Q: The target is a DUF6572 domain-containing protein from Pseudomonas, possibly just one domain of it. The site lies on its helices, and the binder is a nanobody.

Target sequence: MPLDNPGVIDLVSLSPTANEVIVHIVATEPWGEVQLFQLQEKLKGTVAFTADGQLERDYPEATGKQKAIEIRTDFPTSESVEKFISAARKHWCDPEGVRLSVIVQGSHAI

Starting nanobody: QVQLVETGGGLVQPGGSLRLSCAASGFNFRRNDMGWARQVPGKGLEWVSYITFTRRIYYQDSVKGRFTISRDNAKSTVYLQMNSLKPEDTAVYYCATSYISLETGELLVSWGQGTQVTVSS

Modelled complex:
């Protein structure tokens, strides 16, 4: 399950037309307390990955590009998930110049 | 459970140095921000320095150039090297870690017990 592997990067995409590299976090289960805890651990590892030079070492094409983290979820986020994401954007992502976004997709999207 | 244990406090003359240590347990140390705050006698608690899990470092203006924060993730320990100490640095120094509450989204802080630093001639 992608969220239960906080040390694993799920996907990196590089836009040929936008000057942006996107590191994806994939969430495939309904949001509950366990999934929110797993998201916290995964997001901390992912922010560190974007901030400590490892992204550029693993993906040299990312050098000089704007960095983003995108949470791709199969289920609508809850109020507590949205509060957590807002706080993480403010305290972890913005200071590093990393854009954080959430996309609800798949058969359970509303 | 979060545990933060400060050591290294003591009595020192103005211009002297001390190194504070904080041994941490009960959480994922390398993925948490760590810092120091102090309680000056007769005043409120004020932050001194912190080091993020992404390795950014911040200092209060009054300690810049004199204090150095560092961390050793292998030992789950954060340090504060305090040089050129002044009488106004006299305080109880607390180790701290911050986290986001999963229930409320608030930034919360856990504290250690504190260690006394006294700068007096």
């Amino acid at each position: 399950m992608p969220l239960d592997n906080p040390g694993v990067i799920d996907l990196v995409s590089l836009s040929p037309t936008a000057n942006e590299v996107i590191v994806h976090i994939v969430a495939t289960e309904p949001w509950g307390e366990v999934q929110l805890f797993q998201l916290q651990e995964k997001l901390k590892g992912t922010v560190a990955f974007t901030a400590d030079g490892q992204l550029e070492r693993d993906y040299p094409e990312a050098t000089g590009k704007q960095k983003a983290i995108e949470i791709r979820t199969d289920f609508p986020t809850s109020e507590s998930v949205e509060k957590f994401i807002s706080a993480a954007r403010k305290h972890w992502c913005d200071p590093e110049g990393v854009r954080l976004s959430v996309i609800v997709q798949g058969s359970h999207a509303i | 459970q979060v545990q933060l244990v400060e050591t290294g406090g003591g009595l020192v003359q103005p211009g002297g140095s001390l190194r504070l240590s904080c041994a941490a347990s009960g959480f994922n140390f390398r993925r948490n921000d760590m810092g120091w705050a102090r309680q000056v006698p007769g005043k409120g608690l004020e932050w001194v320095s912190y080091i993020t899990f992404t390795r950014r470092i911040y200092y209060q203006d009054s300690v810049k150039g004199r204090f150095t924060i560092s961390r050793d993730n292998a030992k789950s320990t954060v340090y504060l090297q305090m040089n050129s100490l002044k009488p106004e640095d006299t305080a109880v120094y607390y180790c701290a870690t911050s986290y986001i509450s999963l229930e409320t989204g608030e930034l919360l802080v856990s504290w250690g017990q504190g260690t006394q630093v006294t700068v007096s001639s």

How do they meet?

A: All structures and binding effects here are computed, and none has been checked by experiment. With each chain numbered sequentially, the binder's CDR1 residues Arg31 and Asn32 meet target Lys44. In CDR2, Phe53 rests against target Lys44, Val47 and Trp92, while Thr54 and Arg56 engage target Glu96. In CDR3, Ile100 and Leu102 cover a largely hydrophobic patch around target Phe84.

Q: What do the binder mutations R30K, I57T, S101D and L107Y do?

A: Of the old residues, only Leu107 has a steady partner, target His91. The variant is a better predicted binder and becomes the parent sequence. Tyr107 keeps that contact, and binder Phe53 adds target Ala48. An aromatic ring may suit the histidine, but no single mutation can be credited.

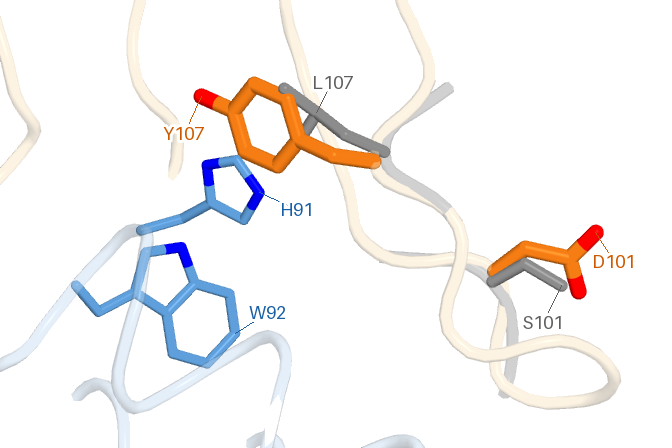
L107Y and S101D with target His91 and Trp92, showing old side chains in gray, new ones in orange and target residues in blue. The close-ups each come from a single predicted structure, whose polar contacts are dashed; the discussion ignores those that don't recur across predictions.

Q: What about G105Y with Y107S?

A: Gly105 grazes target Lys83 and Ala87, and Tyr107 lies against target His91. The calculation strongly disfavors the pair. No reliable pose emerges, so crowding at 105 and the lost ring at 107 are only possible causes.

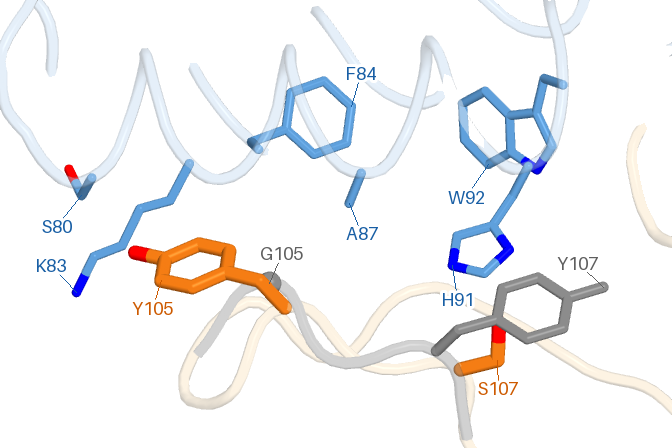
G105Y and Y107S with target Lys83, Ala87 and His91.

Q: And F53Y with G105V?

A: Phe53 touches target Lys44, Val47, Ala48 and Trp92, while Gly105 skims the surface. This variant is much less likely to bind, by the model. Tyr53 hydrogen-bonds to the backbone of target Lys44 but loses target Val47 and Ala48; Val105 meets target Lys83 and Phe84. The new bond may not repay the lost hydrophobic packing.

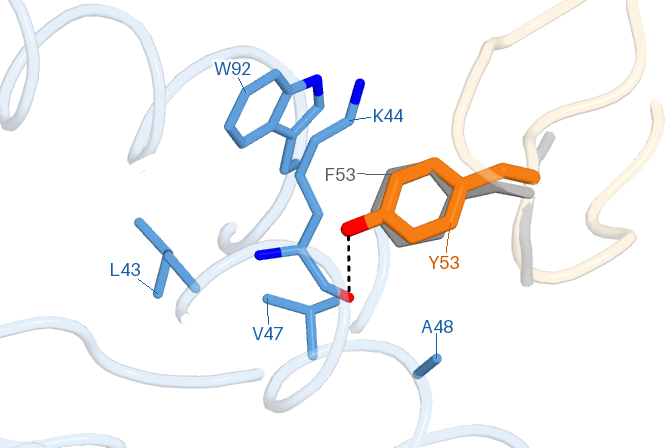
F53Y with target Lys44, Val47, Ala48 and Trp92.

Q: How do T52R, T104D, G105F and Y107E fare?

A: Thr52 brushes target Glu96, Thr104 and Gly105 brush target Lys83, and Tyr107 contacts target His91. The set is expected to hurt greatly. Its placement is uncertain, though three new charges and a bulky ring may be hard to accommodate.

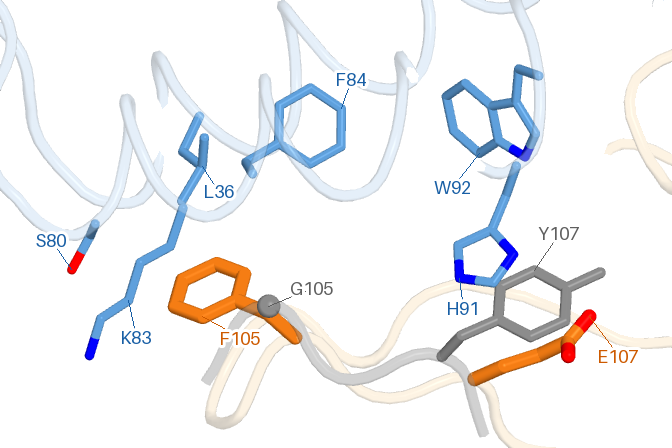
G105F and Y107E with target Lys83, Phe84 and His91.

Q: What happens with T52S and Y58E?

A: Thr52 and Tyr58 lightly touch target Glu96 and Pro95, respectively. The calculation favors this variant, and both mutations join the parent sequence. Ser52 keeps its light touch and Glu58 has no steady partner, so the contacts don't explain the gain.

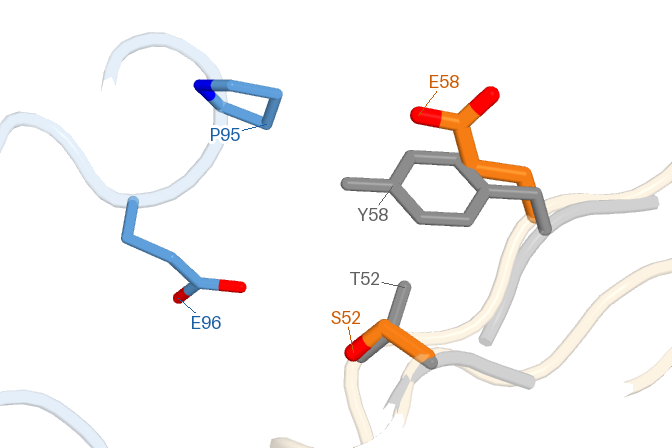
T52S and Y58E with target Pro95 and Glu96.

Q: And R56Y with L102K?

A: Arg56 forms a salt bridge with target Glu96, and Leu102 nestles among target Leu36, Phe37, Gln40 and Phe84. The result is a far poorer predicted binder, with no dependable pose. Removing a charge pair and putting lysine in a greasy patch could both be costly.

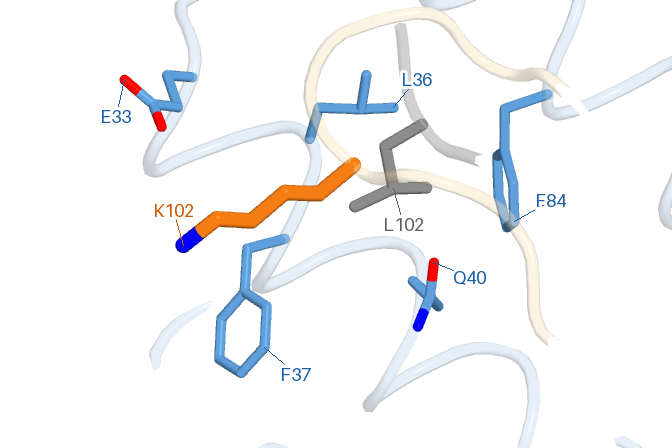
L102K with target Leu36, Phe37, Gln40 and Phe84.

Q: What of T54G and Y107P?

A: Thr54 touches target Val47 and Ala51 and hydrogen-bonds to target Glu96; Tyr107 meets target His91. The calculation heavily disfavors these mutations and cannot settle on a pose. Glycine gives up the side chain, and proline may distort CDR3.

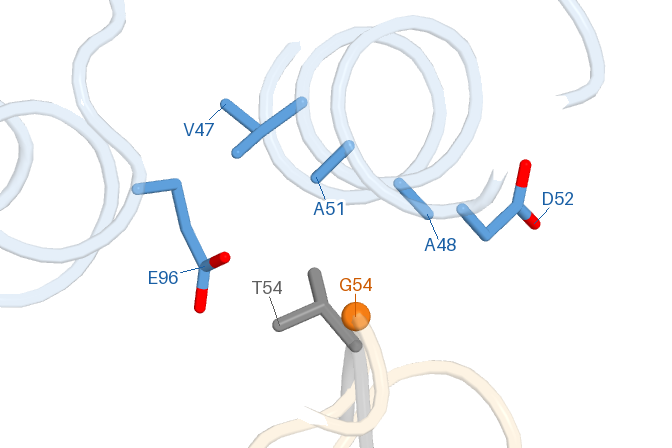
T54G with target Val47, Ala51 and Glu96.

Q: How about R56S with I100F?

A: Arg56 pairs with target Glu96, while Ile100 fits against target Phe84, Ala87, Ala88 and Trp92. By the model, binding becomes far less likely. There is no trustworthy structure, but serine cannot keep the salt bridge, and phenylalanine may be too large.

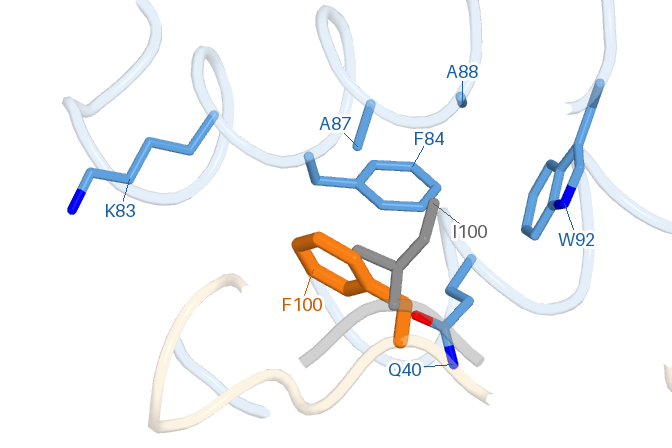
I100F with target Phe84, Ala87, Ala88 and Trp92.

Q: What do F53L, T54E, R56V and E103N do?

A: Phe53, Thr54 and Arg56 span target Lys44, Ala51 and Glu96; Glu103 sits near the like-charged target Glu33. The combination is expected to hurt badly, and its pose is unresolved. Placing an acid near target Glu96 while removing the arginine may outweigh any repulsion relieved at 103.

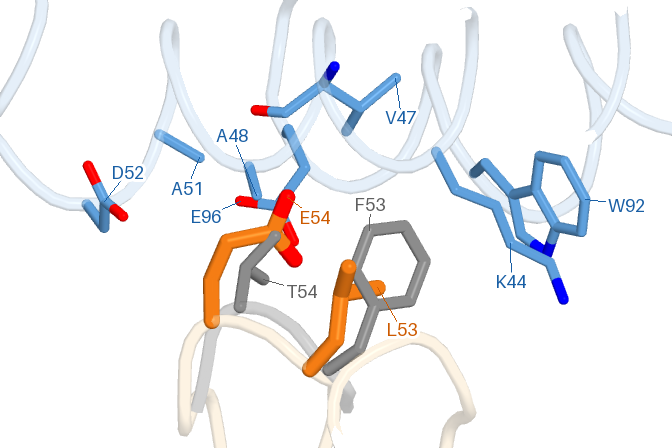
F53L and T54E laid onto the parent's pose, with target Lys44, Trp92 and Glu96.

Q: And S52R, L102G, T104S and G105F?

A: Leu102 fills the patch by target Leu36 and Phe37; the other three make glancing contacts. This is a much poorer predicted binder. Arg52 reaches target Pro95, Phe105 meets target Leu36, Ser80, Lys83 and Phe84, and the Gly102 backbone bonds to target Gln40. These gains apparently cannot replace the leucine's packing, the Asn32 bond to target Lys44 and the Ile100 contact with target Phe84.

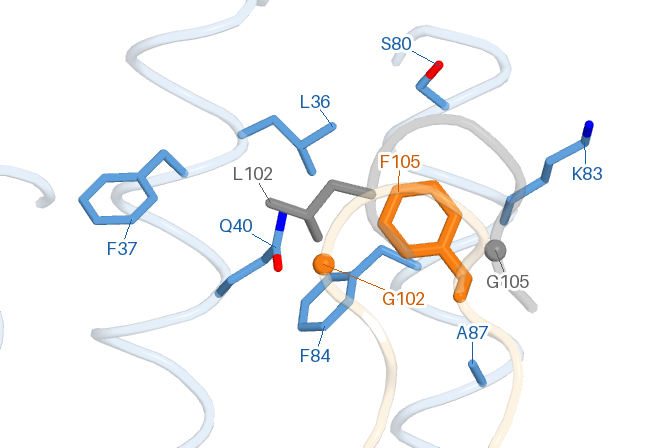
G105F and L102G with target Leu36, Gln40 and Phe84.

Q: What about F53L, T54A, L102I and Y107F?

A: The old residues' partners include target Trp92, Glu96, Phe84 and His91, respectively. Predicted binding is about unchanged, and the parent sequence stays. Leu53 and Phe107 keep most existing contacts, while Ile102 shifts to target Glu33, Leu36 and Phe37. Ala54 loses the hydrogen bond to target Glu96, but binder Ser52 gains one. Similar hydrophobic character and this compensation may explain the tolerance.

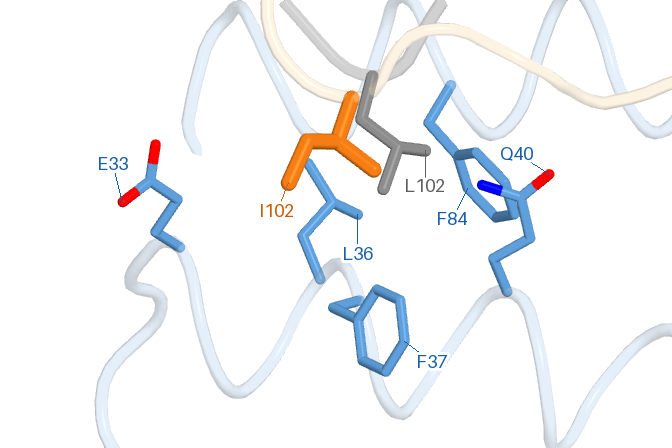
L102I with target Glu33, Leu36 and Phe37.

Q: How do R31H, S52N, G105L and Y107D fare?

A: Arg31 lies against target Lys44 and Gly45, and Tyr107 against target His91; the others touch only lightly. The calculation strongly disfavors the variant. The binder shifts, with His31 and Tyr99 bonding to target Glu41, but Asn32 loses its bond, Ile100 loses target Phe84 and Ala87, and Asp107 lacks a steady partner. New polar contacts seem a poor trade for that packing.

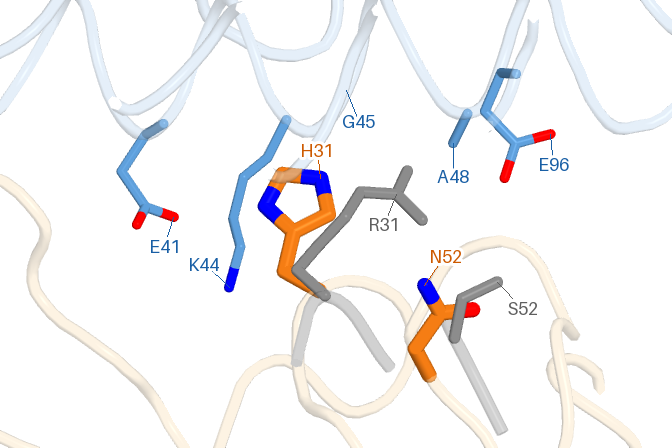
R31H and S52N with target Glu41, Lys44 and Glu96.

Q: And R31Y, T54G, I100T and G105S?

A: Arg31 meets target Lys44, Thr54 bonds to target Glu96, and Ile100 covers target Ala87, which Gly105 grazes. The model makes binding much less likely. In a shifted pose, Tyr31 adds target Ala48, but the other new residues make only faint contact, and Phe53 leaves target Lys44 and Trp92. Shrinking 54 and 100 probably loosens two loops at once.

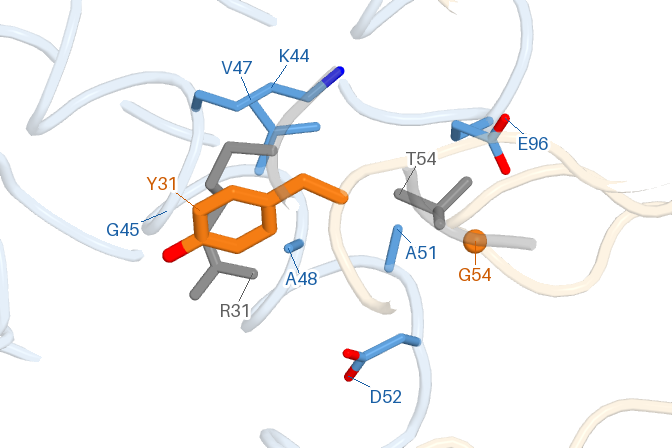
R31Y and T54G with target Lys44, Ala48 and Glu96.

Q: What happens with R31E, F53Y, R56E and Y107S?

A: Arg31 and Phe53 share target Lys44, Arg56 pairs with target Glu96, and Tyr107 touches target His91. The variant is a far poorer predicted binder and cannot be placed reliably. Repulsion between Glu56 and target Glu96 is one plausible cause.

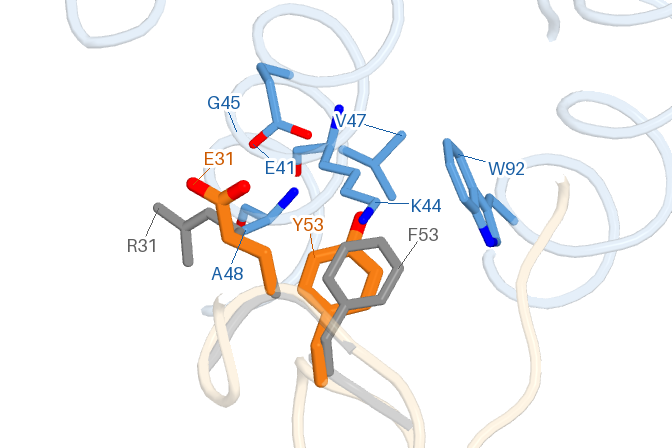
F53Y and R31E laid onto the parent's pose, with target Glu41, Lys44 and Trp92.

Q: How about F53W with Y107H?

A: Phe53 sits by target Val47 and Trp92, and Tyr107 by target His91. The pair is expected to hurt severely. No convincing pose results; tryptophan may overfill the space, though the histidine could also contribute.

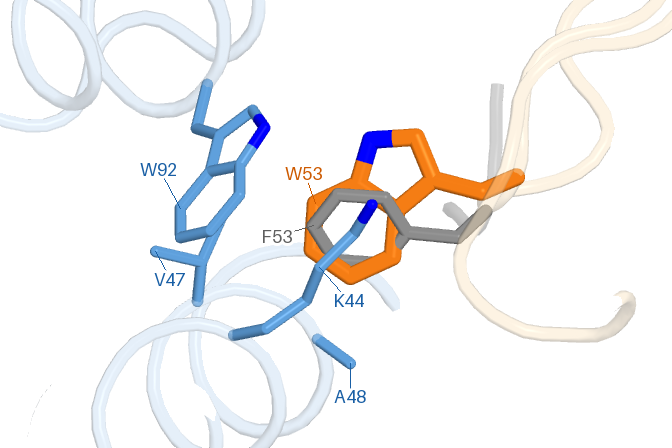
F53W with target Lys44, Val47, Ala48 and Trp92.

Q: And N32K, F53M, L102F and Y107W?

A: Asn32 hydrogen-bonds to target Lys44, and the others lean on target Trp92, Phe37 and His91, respectively. The calculation sharply disfavors the set and leaves its pose uncertain. Lys32 may repel target Lys44, and the larger rings may fit poorly.

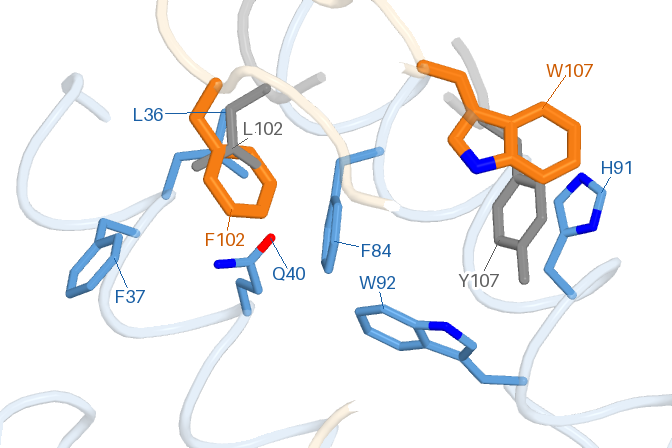
L102F and Y107W laid onto the parent's pose, with target Phe37, Phe84 and His91.

Q: What of R31Q with L102Y?

A: Arg31 contacts target Lys44 and Gly45, and Leu102 the patch around target Phe37. Binding is far less likely, by the model. With no firm pose, one can only infer that tyrosine's bulk or the loss of arginine is harmful.

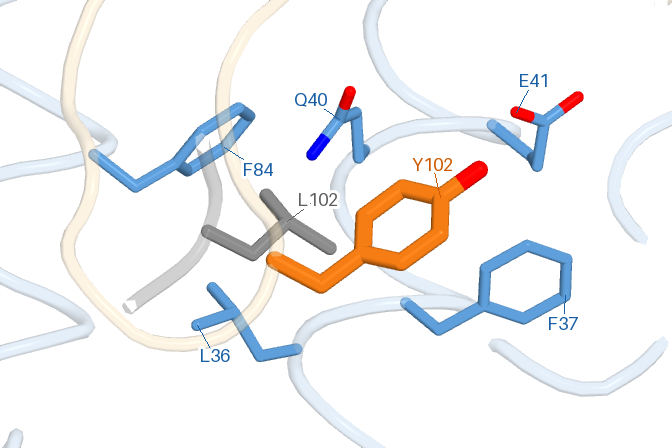
L102Y with target Leu36, Phe37, Gln40 and Phe84.

Q: What do S98F and L108K do?

A: Neither Ser98 nor Leu108 steadily touches the target. The mutations are expected to help, and both enter the parent sequence. The new residues also lack steady partners, so contacts offer no explanation; an effect on CDR3 shape is possible.

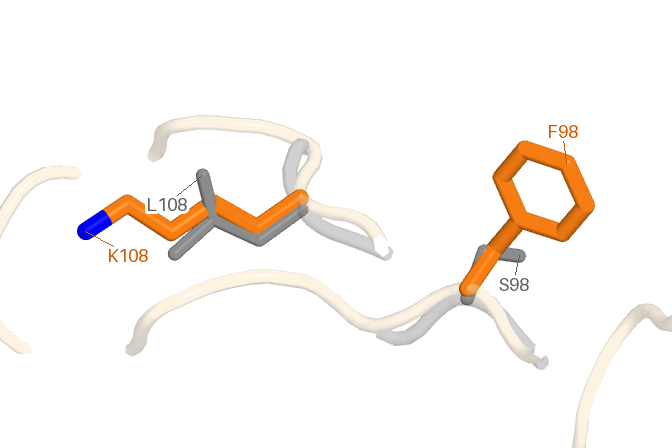
S98F and L108K, with no target residue close enough to draw.

Q: And S52L with G105S?

A: Ser52 brushes target Glu96, and Gly105 target Lys83 and Ala87. This is a poorer predicted binder, so the parent sequence stands. Ser105 meets target Lys83 and bonds to the backbone of target Phe84, while Leu52 makes only slight contact. Binder Arg31 loses a backbone hydrogen bond to target Lys44, which may offset the gains.

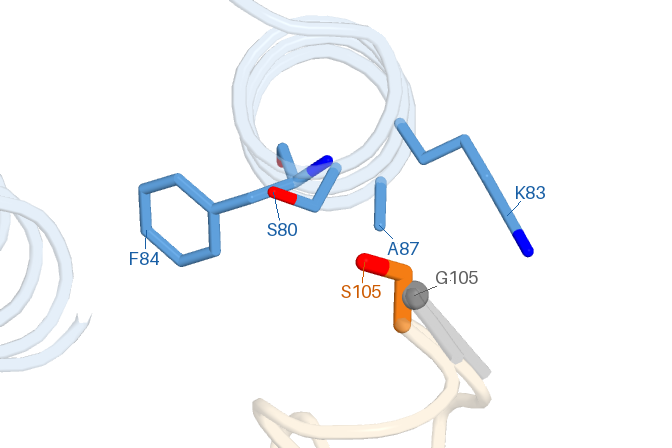
G105S with target Lys83, Phe84 and Ala87.

Q: Which design is best overall?

A: The one carrying R30K, T52S, I57T, Y58E, S98F, S101D, L107Y and L108K, a far better predicted binder than the start, with a confidently modeled interface.

Final sequence: QVQLVETGGGLVQPGGSLRLSCAASGFNFKRNDMGWARQVPGKGLEWVSYISFTRRTEYQDSVKGRFTISRDNAKSTVYLQMNSLKPEDTAVYYCATFYIDLETGEYKVSWGQGTQVTVSS

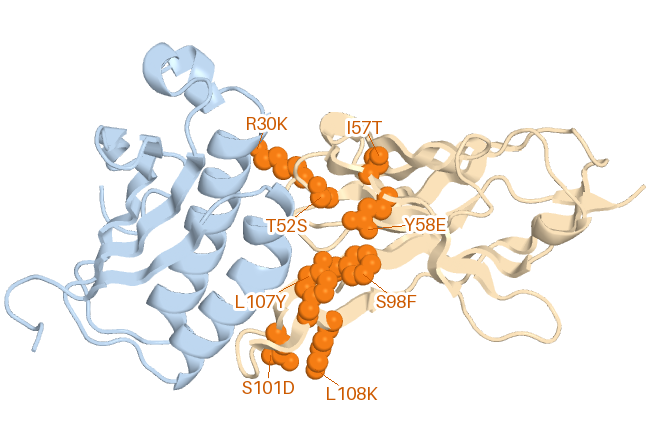
The final complex, with the target pale blue, the binder pale orange and side chains that differ from the start as orange spheres.

Q: What does this target want from a binder?

A: The predictions favor hydrophobic side chains of fitting size: Phe53 against target Val47 and Trp92, Ile100 against target Phe84 and Ala88, and Leu102 against target Leu36 and Phe37. Around them, they favor Arg31 and Asn32 at target Lys44, a hydrogen-bond donor such as Thr54 and the positive Arg56 at target Glu96, and tyrosine or perhaps phenylalanine at 107 beside target His91. The gains come with this core intact and mutations mostly outside it.

Variants that put bigger rings or polar residues at the three hydrophobic positions, remove the salt bridge, add bulk at 52 or replace Gly105 are all disfavored, even when they add hydrogen bonds. Because the mutations come in groups, each single-position preference remains an inference.